The target is the RQC P-site tRNA stabilizing factor from the Terrabacteria group.

Target sequence: MRIDKYLKVSRLVKRRTLAKEVCEHGHVIVNGKVVKPGHEVNVGDELELQLPSGVRRVVIEKIAENVPAKAAAELYREV

Starting nanobody (VHH), numbered sequentially along the chain: QVQLVETGGGLVQPGGSLRLSCTASGFEIRDYILNWVRQAPGKGLEWLSSIINLGDTKTYADSVKGRFTISRDNAKNTLYLQMNSLQPDDTAVYFCARRNFAGSISGPGYWGQGTQVTVSS

Predicted complex (target, then binder):
């Protein structure tokens, strides 16, 4: 799954356009590397997100599509 | 092979300045979170500064904010730490590190061998 889609599906970022924008500005880091919106993520990847709301640090626990909002936080673990 | 090598340490008087270098090989520093960390004699590791976000984002520990400046030269694949207004309690071994998170001193990562900085009269 692309990182920009994962951020939206997980509700870590509310809009797909914002997810793409933060990636393009170098605010999304996967396993210590700055990534582009099309980067493919895996379970166990460590994300640092430098969002307007603050810095988020998460580990990918699950990759799934069509996740309801109340279950979206189960896709990752906060560190 | 990922490698980090620190240079530029030495003896300096209080109030003096030093510039540390960290030369990287096996990866491009422009793409990764890089950190400066120090260890004073008999103490644990202290995070000092990180550079991320294509070099546009720099963060500092309160203990060094305003005195230390992190920077990089992507063409030389080299990270720098400019240290001004040095005091005796800045005496430590200084390391550069590639870490998955900015400000992290635990977990997986790559470290240099360190360079000694001694601030004394």
């Amino acid at each position: 799954m692309r990182i920009d889609k994962y951020l939206k599906v997980s509700r870590l970022v509310k809009r797909r356009t914002l997810a793409k924008e933060v990636c393009e500005h170098g605010h999304v880091i996967v396993n210590g590397k700055v990534v582009k919106p099309g980067h493919e993520v895996n379970v166990g990847d460590e994300l640092e997100l430098q969002l307007p709301s603050g810095v988020r640090r998460v580990v990918i626990e699950k990759i799934a599509e069509n996740v309801p909002a109340k279950a979206a936080a189960e896709l990752y673990r906060e560190v | 092979q990922v490698q980090l090598v620190e240079t530029g340490g030495g003896l300096v008087q209080p109030g003096g300045s030093l510039r540390l270098s960290c030369t990287a090989s096996g990866f491009e520093i422009r793409d990764y979170i890089l950190n400066w960390v120090r260890q004073a004699p008999g103490k644990g590791l202290e995070w000092l500064s990180s550079i991320i976000n294509l070099g546009d984002t720099k963060t500092y520990a309160d203990s060094v904010k305003g005195r230390f400046t992190i920077s990089r030269d992507n063409a030389k694949n080299t990270l720098y730490l400019q240290m001004n207004s040095l005091q005796p309690d800045d005496t430590a071994v200084y390391f550069c590190a590639r870490r998955n998170f900015a400000g992290s001193i635990s977990g997986p990562g790559y470290w240099g061998q360190g360079t000694q900085v001694t601030v004394s009269s």

All structures and binding changes described here are a computational model's predictions, not experimental observations.

Mutant 1 carries p.Ser104Arg and p.Pro108Lys in the binder's CDR3, where neither original residue keeps a steady contact with the target. Our calculations indicate that the pair strongly disfavors complex formation, so the starting design remains the parent. The mutant cannot be placed reliably on the target, and the contacts do not explain why.

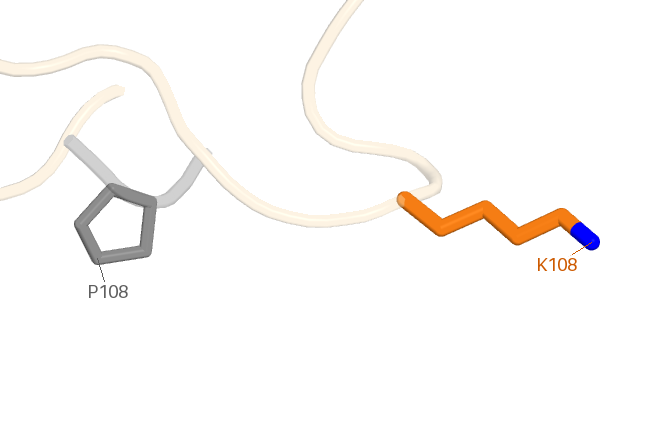
p.Pro108Lys overlaid on the parent's pose, with the old side chain gray and the new one orange; target residues, blue in close-ups, are too distant to appear here. Dashes in these pictures mark polar contacts in a single prediction; the text follows the consensus of the predictions, so the two can differ.

Mutant 2 pairs p.Ala102Pro with p.Pro108Lys. The backbone of Ala102 hydrogen-bonds to target Glu48 and Arg57, while Pro108 has no steady partner. Predicted binding deteriorates sharply, and the parent stays. No dependable pose emerges. Proline lacks an amide hydrogen and restricts the backbone, so it could disrupt the bonds at 102, though that change is not tested alone.

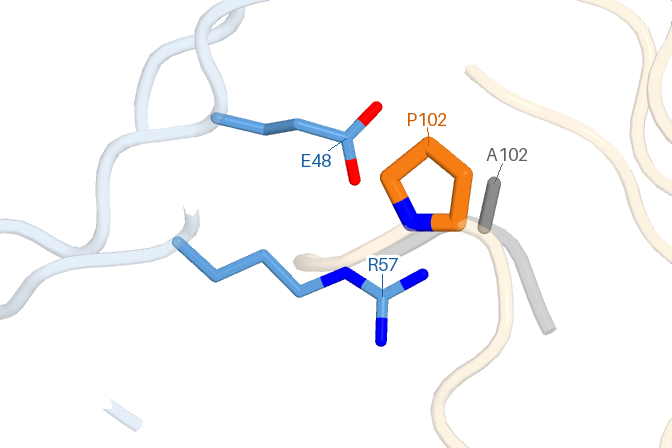
p.Ala102Pro with target Glu48 and Arg57.

Mutant 3 combines p.Ile52Val in CDR2 with p.Phe101Leu in CDR3. Ile52 rests against target Gln50, and the Phe101 ring lies across target Glu46, Leu47, Glu48, Arg57 and Val79. Mutant versus parent in modelled binding: a large advantage to the parent, which is kept. The new contacts are uncertain. Both side chains shrink, so lost packing is a plausible cause, but their shares cannot be separated.

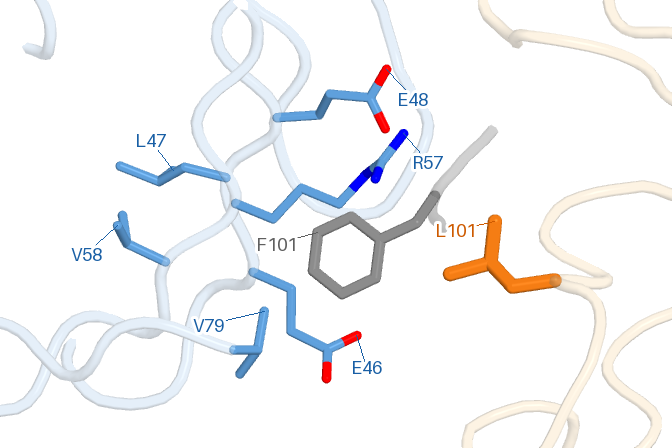
p.Phe101Leu overlaid on the parent's pose, with target Glu46, Leu47, Glu48, Arg57, Val58 and Val79.

Mutant 4 has p.Tyr32Trp in CDR1 together with p.Ile52Val. Tyr32 lies against target Gly32 and Lys33, and Ile52 against target Gln50. This mutant's computed binding is weaker than the parent's, and it is set aside. With no trustworthy pose, there are no contacts to show which change is responsible.

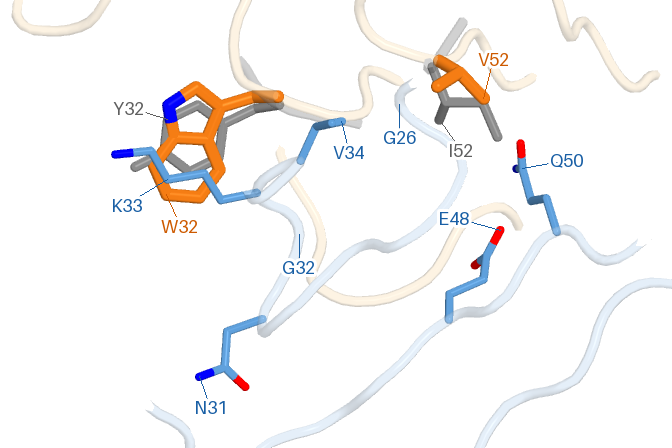
p.Tyr32Trp and p.Ile52Val with target residues including Gly32, Lys33 and Gln50.

Mutant 5 is p.Asn53Gly, at a CDR2 residue that sits against target Gly26. Our calculations indicate that the change favors complex formation, and this mutant becomes the parent. Gly53 only grazes target Gly26 and Val34, so added contact is an unlikely explanation. Removing the side chain may relieve crowding, or let the loop take a backbone shape that comes more easily to glycine.

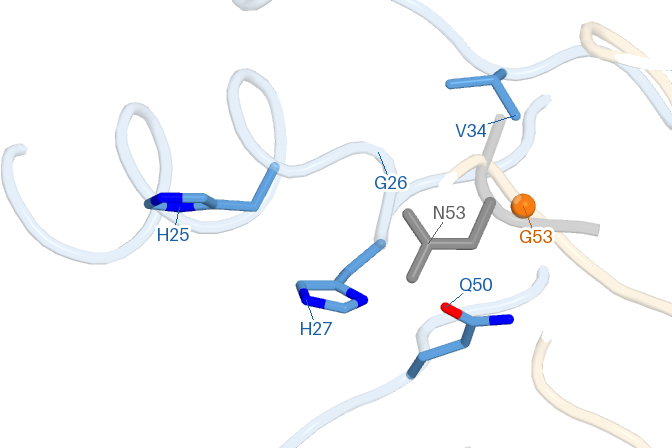
p.Asn53Gly with target His25, Gly26, His27, Val34 and Gln50.

Mutant 6 tries p.Tyr32Trp alone, replacing the ring that covers target Gly32 and Lys33. Predicted binding improves, and Trp32 is carried forward. It meets the same residues, and its broader ring probably covers the glycine backbone and the lysine's aliphatic stem more fully. Mutant 4 also had Trp32, but alongside Val52 and Asn53, so the benefit seems to depend on context.

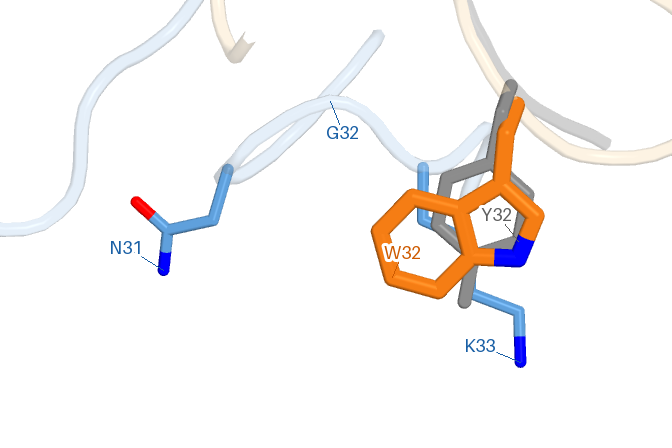
p.Tyr32Trp with target Asn31, Gly32 and Lys33.

Mutant 7 introduces p.Thr57Glu in CDR2 and p.Arg99His in CDR3. Thr57 brushes target Gln50, and Arg99 just reaches target Gly32. In modelled binding the advantage goes to the parent by a wide margin, and both changes are dropped. The mutant finds no convincing pose. Both changes make the binder more negative, which might suit a site bearing target Glu46 and Glu48 poorly, but such faint original contacts establish no cause.

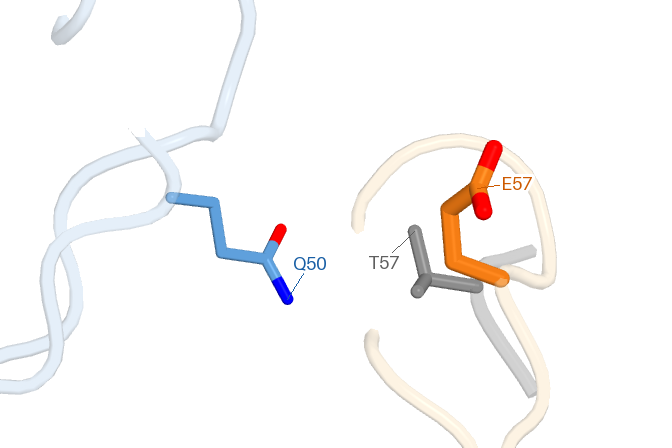
p.Thr57Glu overlaid on the parent's pose, with target Gln50.

Mutant 8 carries p.Ile33Pro and p.Ala102Pro. Ile33, in CDR1, touches target Ile29, Gly32 and Glu48 and shares a main-chain hydrogen bond with that glycine. The Ala102 backbone bonds to target Glu48 and Arg57. Binding of this mutant is expected to be far weaker than that of the parent, which stays. Its placement is unresolved. Both prolines fall where the binder uses its backbone to hold the target, so either could plausibly break the pairing.

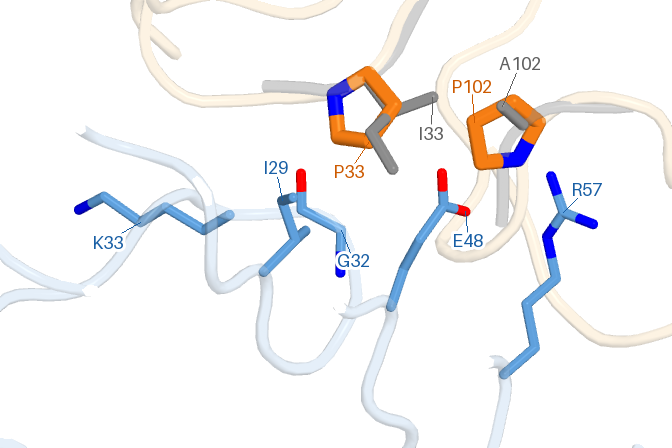
p.Ile33Pro and p.Ala102Pro overlaid on the parent's pose, with target Ile29, Gly32, Lys33, Glu48 and Arg57.

Mutant 9 is p.Asp31Glu in CDR1. Asp31 leans on target Lys33 and makes a main-chain hydrogen bond with target Val34. Our calculations indicate that the change is about neutral toward complex formation, so Asp31 is retained. Glu31 keeps both interactions and adds a salt bridge to target Lys33. The cost of desolvating and ordering flexible charged side chains may cancel what the bridge offers.

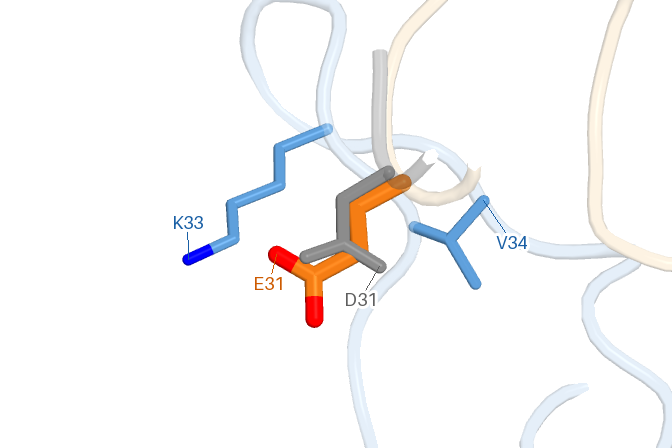
p.Asp31Glu with target Lys33 and Val34.

Mutant 10 joins p.Ile52Val to p.Ser104Arg. In this parent Ile52 touches target Ile29 and Gln50, while Ser104 has no lasting contact. Computed binding improves, and both changes enter the parent. Val52 keeps the same partners. Arg104 hydrogen-bonds to the backbone of target Val79, although it comes near the like charge of target Arg57, and binder Phe101 loses touch with target Leu47. The new bond may outweigh those costs, but neither change is isolated, and each has appeared in a pair that fared poorly.

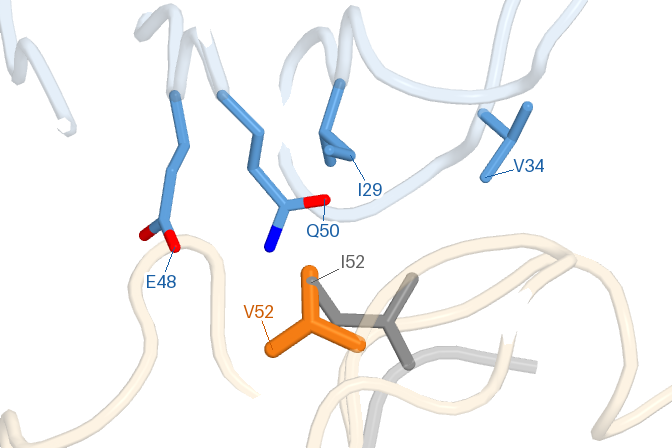
p.Ile52Val with target Ile29, Val34, Glu48 and Gln50.

Mutant 11 makes the changes p.Trp32Tyr and p.Val52Ser. Trp32 covers target Gly32 and Lys33, and Val52 meets target Ile29 and Gln50. Mutant versus parent in predicted binding: the parent leads by far and is kept. No reliable complex is obtained. The pair undoes the earlier gain at 32 and puts a small polar group where valine met a hydrophobic isoleucine, and both may contribute.

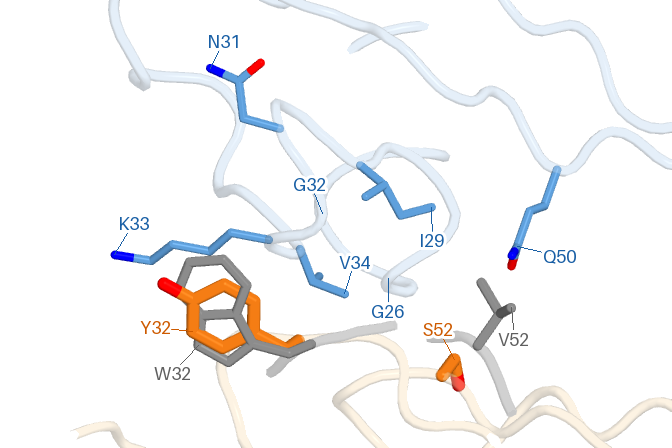
p.Trp32Tyr and p.Val52Ser with target residues including Ile29, Gly32, Lys33 and Gln50.

Mutant 12 combines p.Leu54Ala in CDR2 with p.Phe101Tyr. Leu54 lies against target Gly26 and Val34, and Phe101 against target Glu46, Glu48, Arg57 and Val79. Here modelled binding is much weaker than the parent's, and neither change is kept. The pose is too uncertain to read. Alanine could give up hydrophobic contact, and the tyrosine hydroxyl might fit poorly, but the pair does not distinguish these possibilities.

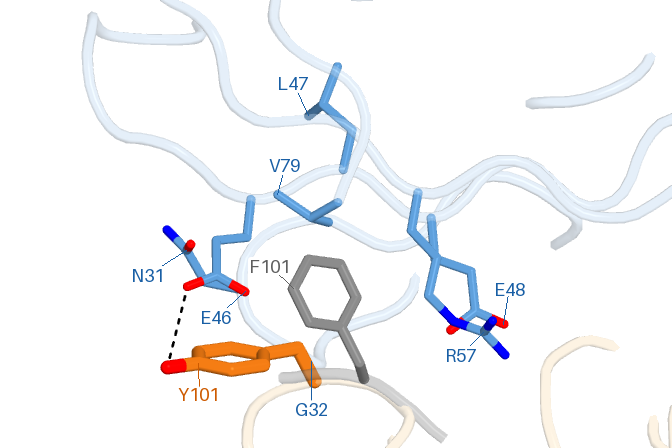
p.Phe101Tyr with target residues including Glu46, Glu48, Arg57 and Val79.

Mutant 13 has p.Arg99Leu and p.Pro108Lys. Arg99 skims target Gly32, and Pro108 makes no persistent contact. Our calculations indicate that the pair favors complex formation, making this the new parent. Leu99 still only skims the glycine, and Lys108 finds no steady partner. Elsewhere, binder Arg104 settles against target Arg57, while binder Ile33 and Val52 lose contact with target Glu48 and Gln50, respectively. These contacts do not readily explain the gain, which may come indirectly from the shape of CDR3.

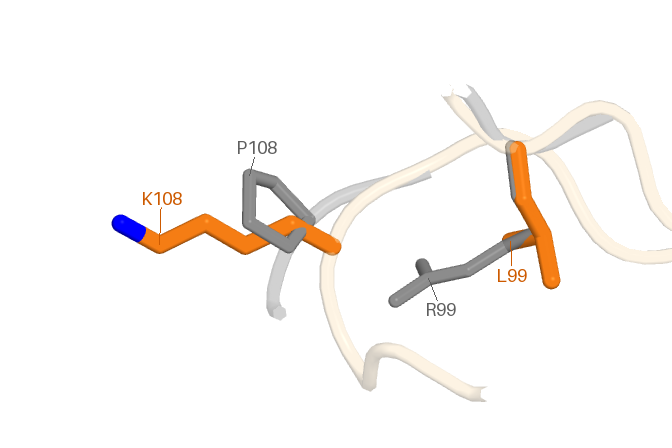
p.Arg99Leu and p.Pro108Lys, with no target residue near enough to draw.

Mutant 14 is p.Ile33Ala. Ile33 touches target Ile29 and Gly32 and pairs with the latter's backbone. Predicted binding remains comparable, and the parent is unchanged. Ala33 loses the packing but preserves the hydrogen bond, and binder Asn100 gains its own main-chain bond to target Gly32. Binder Asp31 and Leu54 slip off target Lys33 and Gly26, respectively. The backbone at 33 seems to matter more than the side chain, with the added bond perhaps compensating.

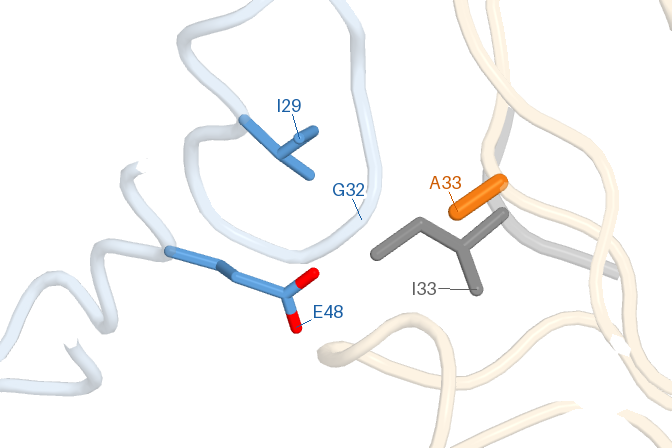
p.Ile33Ala with target Ile29, Gly32 and Glu48.

Mutant 15 is p.Phe101Gln, replacing the ring that spans target Glu46, Glu48, Arg57 and Val79. Against the parent, computed binding is roughly a tie, and Phe101 stays. Gln101 lies along target Glu46, Leu47 and Arg57 and hydrogen-bonds to the backbone of target Leu47 and Val58. Binder Ile33 regains target Glu48 and binder Asn100 pairs with the backbone of target Gly32, but binder Arg104 leaves target Arg57 and Val79. New polar bonds apparently balance what is lost.

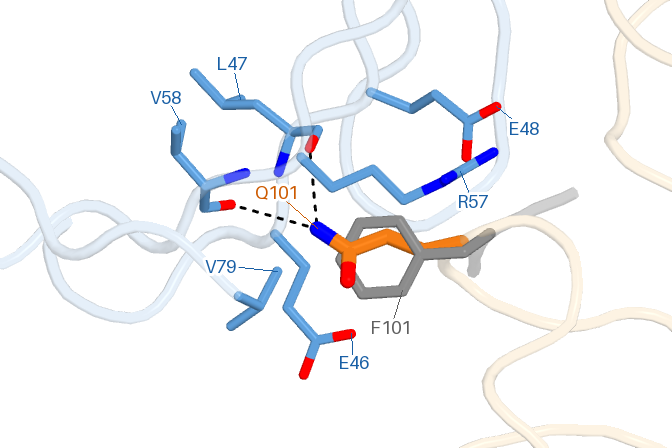
p.Phe101Gln with target Glu46, Leu47, Glu48, Arg57, Val58 and Val79.

Mutant 16 puts p.Phe101Ser at the same site, among target Glu46, Glu48, Arg57 and Val79. Its predicted binding is far weaker than the parent's, and it is discarded. Ser101 makes only glancing contact with target Glu48. Binder Arg104 loses its bond to target Val79, although binder Asn100 gains the main-chain bond to target Gly32. Serine is probably too short to supply either phenylalanine's packing or glutamine's hydrogen bonds.

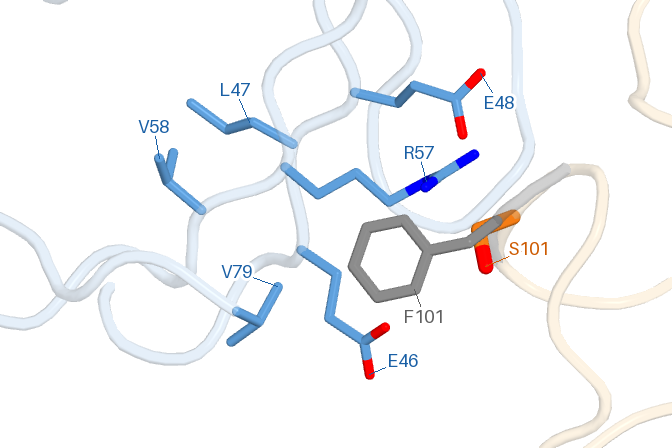
p.Phe101Ser with target Glu46, Leu47, Glu48, Arg57, Val58 and Val79.

Mutant 17 pairs p.Ile33Ala with p.Phe101Leu. Ile33 contacts target Ile29 and Gly32, and Phe101 contacts target Glu46, Glu48, Arg57 and Val79. Our calculations indicate that the pair strongly disfavors complex formation, so the parent stands. Ala33 stays bonded to target Gly32, and Leu101 reaches target Glu46, Leu47, Glu48 and Arg57 but not Val79.

Elsewhere in the binder, Ala102 loses its bond to target Glu48, Asp31 and Leu54 lose packing, and Arg104 approaches the like charge of target Arg77. New contacts from Thr57 to target Gln50 and from Asn100 to target Gly32 apparently do not compensate. Since p.Ile33Ala alone is about neutral, the likely cause is Leu101 or the shrinking of both side chains at once.

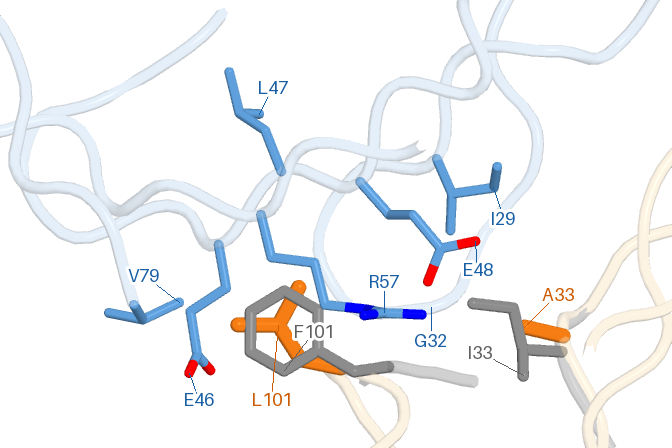
p.Phe101Leu and p.Ile33Ala with target Ile29, Gly32, Glu46, Leu47, Glu48, Arg57 and Val79.

Mutant 18 carries p.Gly53Tyr and p.Asn100Leu. Gly53 lightly touches target Gly26 and Val34. Asn100 sits against target Asn31 and Glu46 and hydrogen-bonds to that glutamate. Modelled binding deteriorates greatly, and the parent is retained. No well-defined pose results. Leucine's side chain cannot hydrogen-bond to a carboxylate, and tyrosine may crowd CDR2, so either change could be at fault.

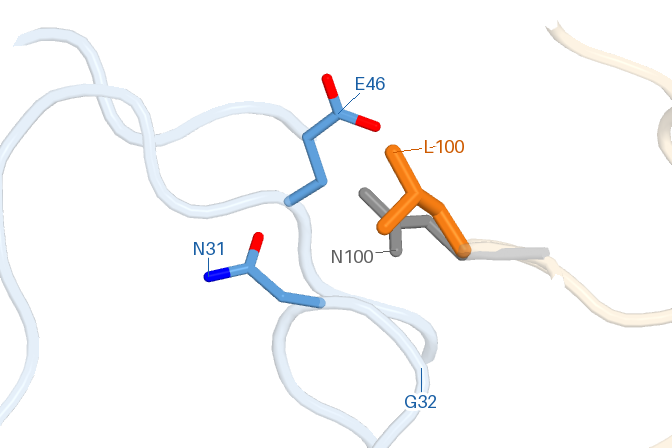
p.Asn100Leu with target Asn31, Gly32 and Glu46.

Mutant 19 is p.Gly53Tyr alone, at the glycine that grazes target Gly26 and Val34. Mutant versus parent in predicted binding: advantage to the parent, and Gly53 stays. Tyr53 rests on target Val34, but binder Ile33 loses its packing against target Gly32, suggesting that bulk here displaces neighboring contacts. The loss is smaller than in mutant 18, which implies that p.Asn100Leu adds a penalty there.

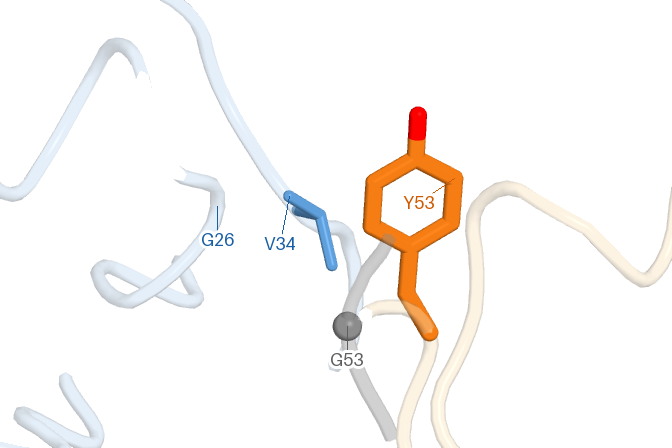
p.Gly53Tyr with target Gly26 and Val34.

The best design is mutant 13, which carries p.Tyr32Trp, p.Ile52Val, p.Asn53Gly, p.Arg99Leu, p.Ser104Arg and p.Pro108Lys. Its predicted binding is far better than that of the starting nanobody, and its interface is modelled with confidence.

Final sequence: QVQLVETGGGLVQPGGSLRLSCTASGFEIRDWILNWVRQAPGKGLEWLSSIVGLGDTKTYADSVKGRFTISRDNAKNTLYLQMNSLQPDDTAVYFCARLNFAGRISGKGYWGQGTQVTVSS

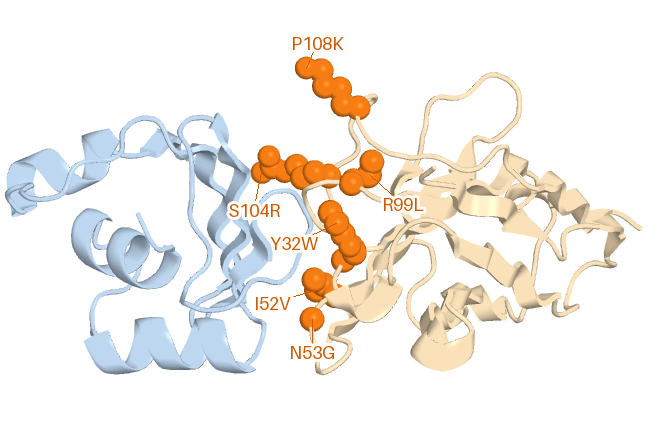
The whole final complex, with the target pale blue, the binder pale orange and the side chains that differ from the start as orange spheres.

The predictions favor a binder that holds the target's Asn31 to Val34 loop with CDR1 and the surface around target Glu46, Glu48 and Arg57 with CDR3. Backbone hydrogen bonds from binder positions 31, 33 and 102 underlie that grip, with Asp or Glu accepted at 31, Ile or Ala at 33, and Ala retained at 102. Position 32 favors the broad ring of Trp, at least once Gly53 is present, and position 100 appears to need a hydrogen-bond donor such as Asn for target Glu46. Position 101 is served either by Phe's packing or by Gln's reach to the target backbone. In CDR2, the favored arrangement is Gly53 between the hydrophobic Val52 and Leu54. Val52 with Arg104, and Leu99 with Lys108, are supported only as pairs.

The predictions argue against Tyr at 53 and Ser at 101. On the less direct evidence of paired changes, they also disfavor Pro at 33 or 102, Ser at 52, Ala at 54, Leu at 100, Leu or Tyr at 101, and Glu57 with His99. An added contact does not guarantee better predicted binding, and a change that fails in one combination can be worth retesting on another parent.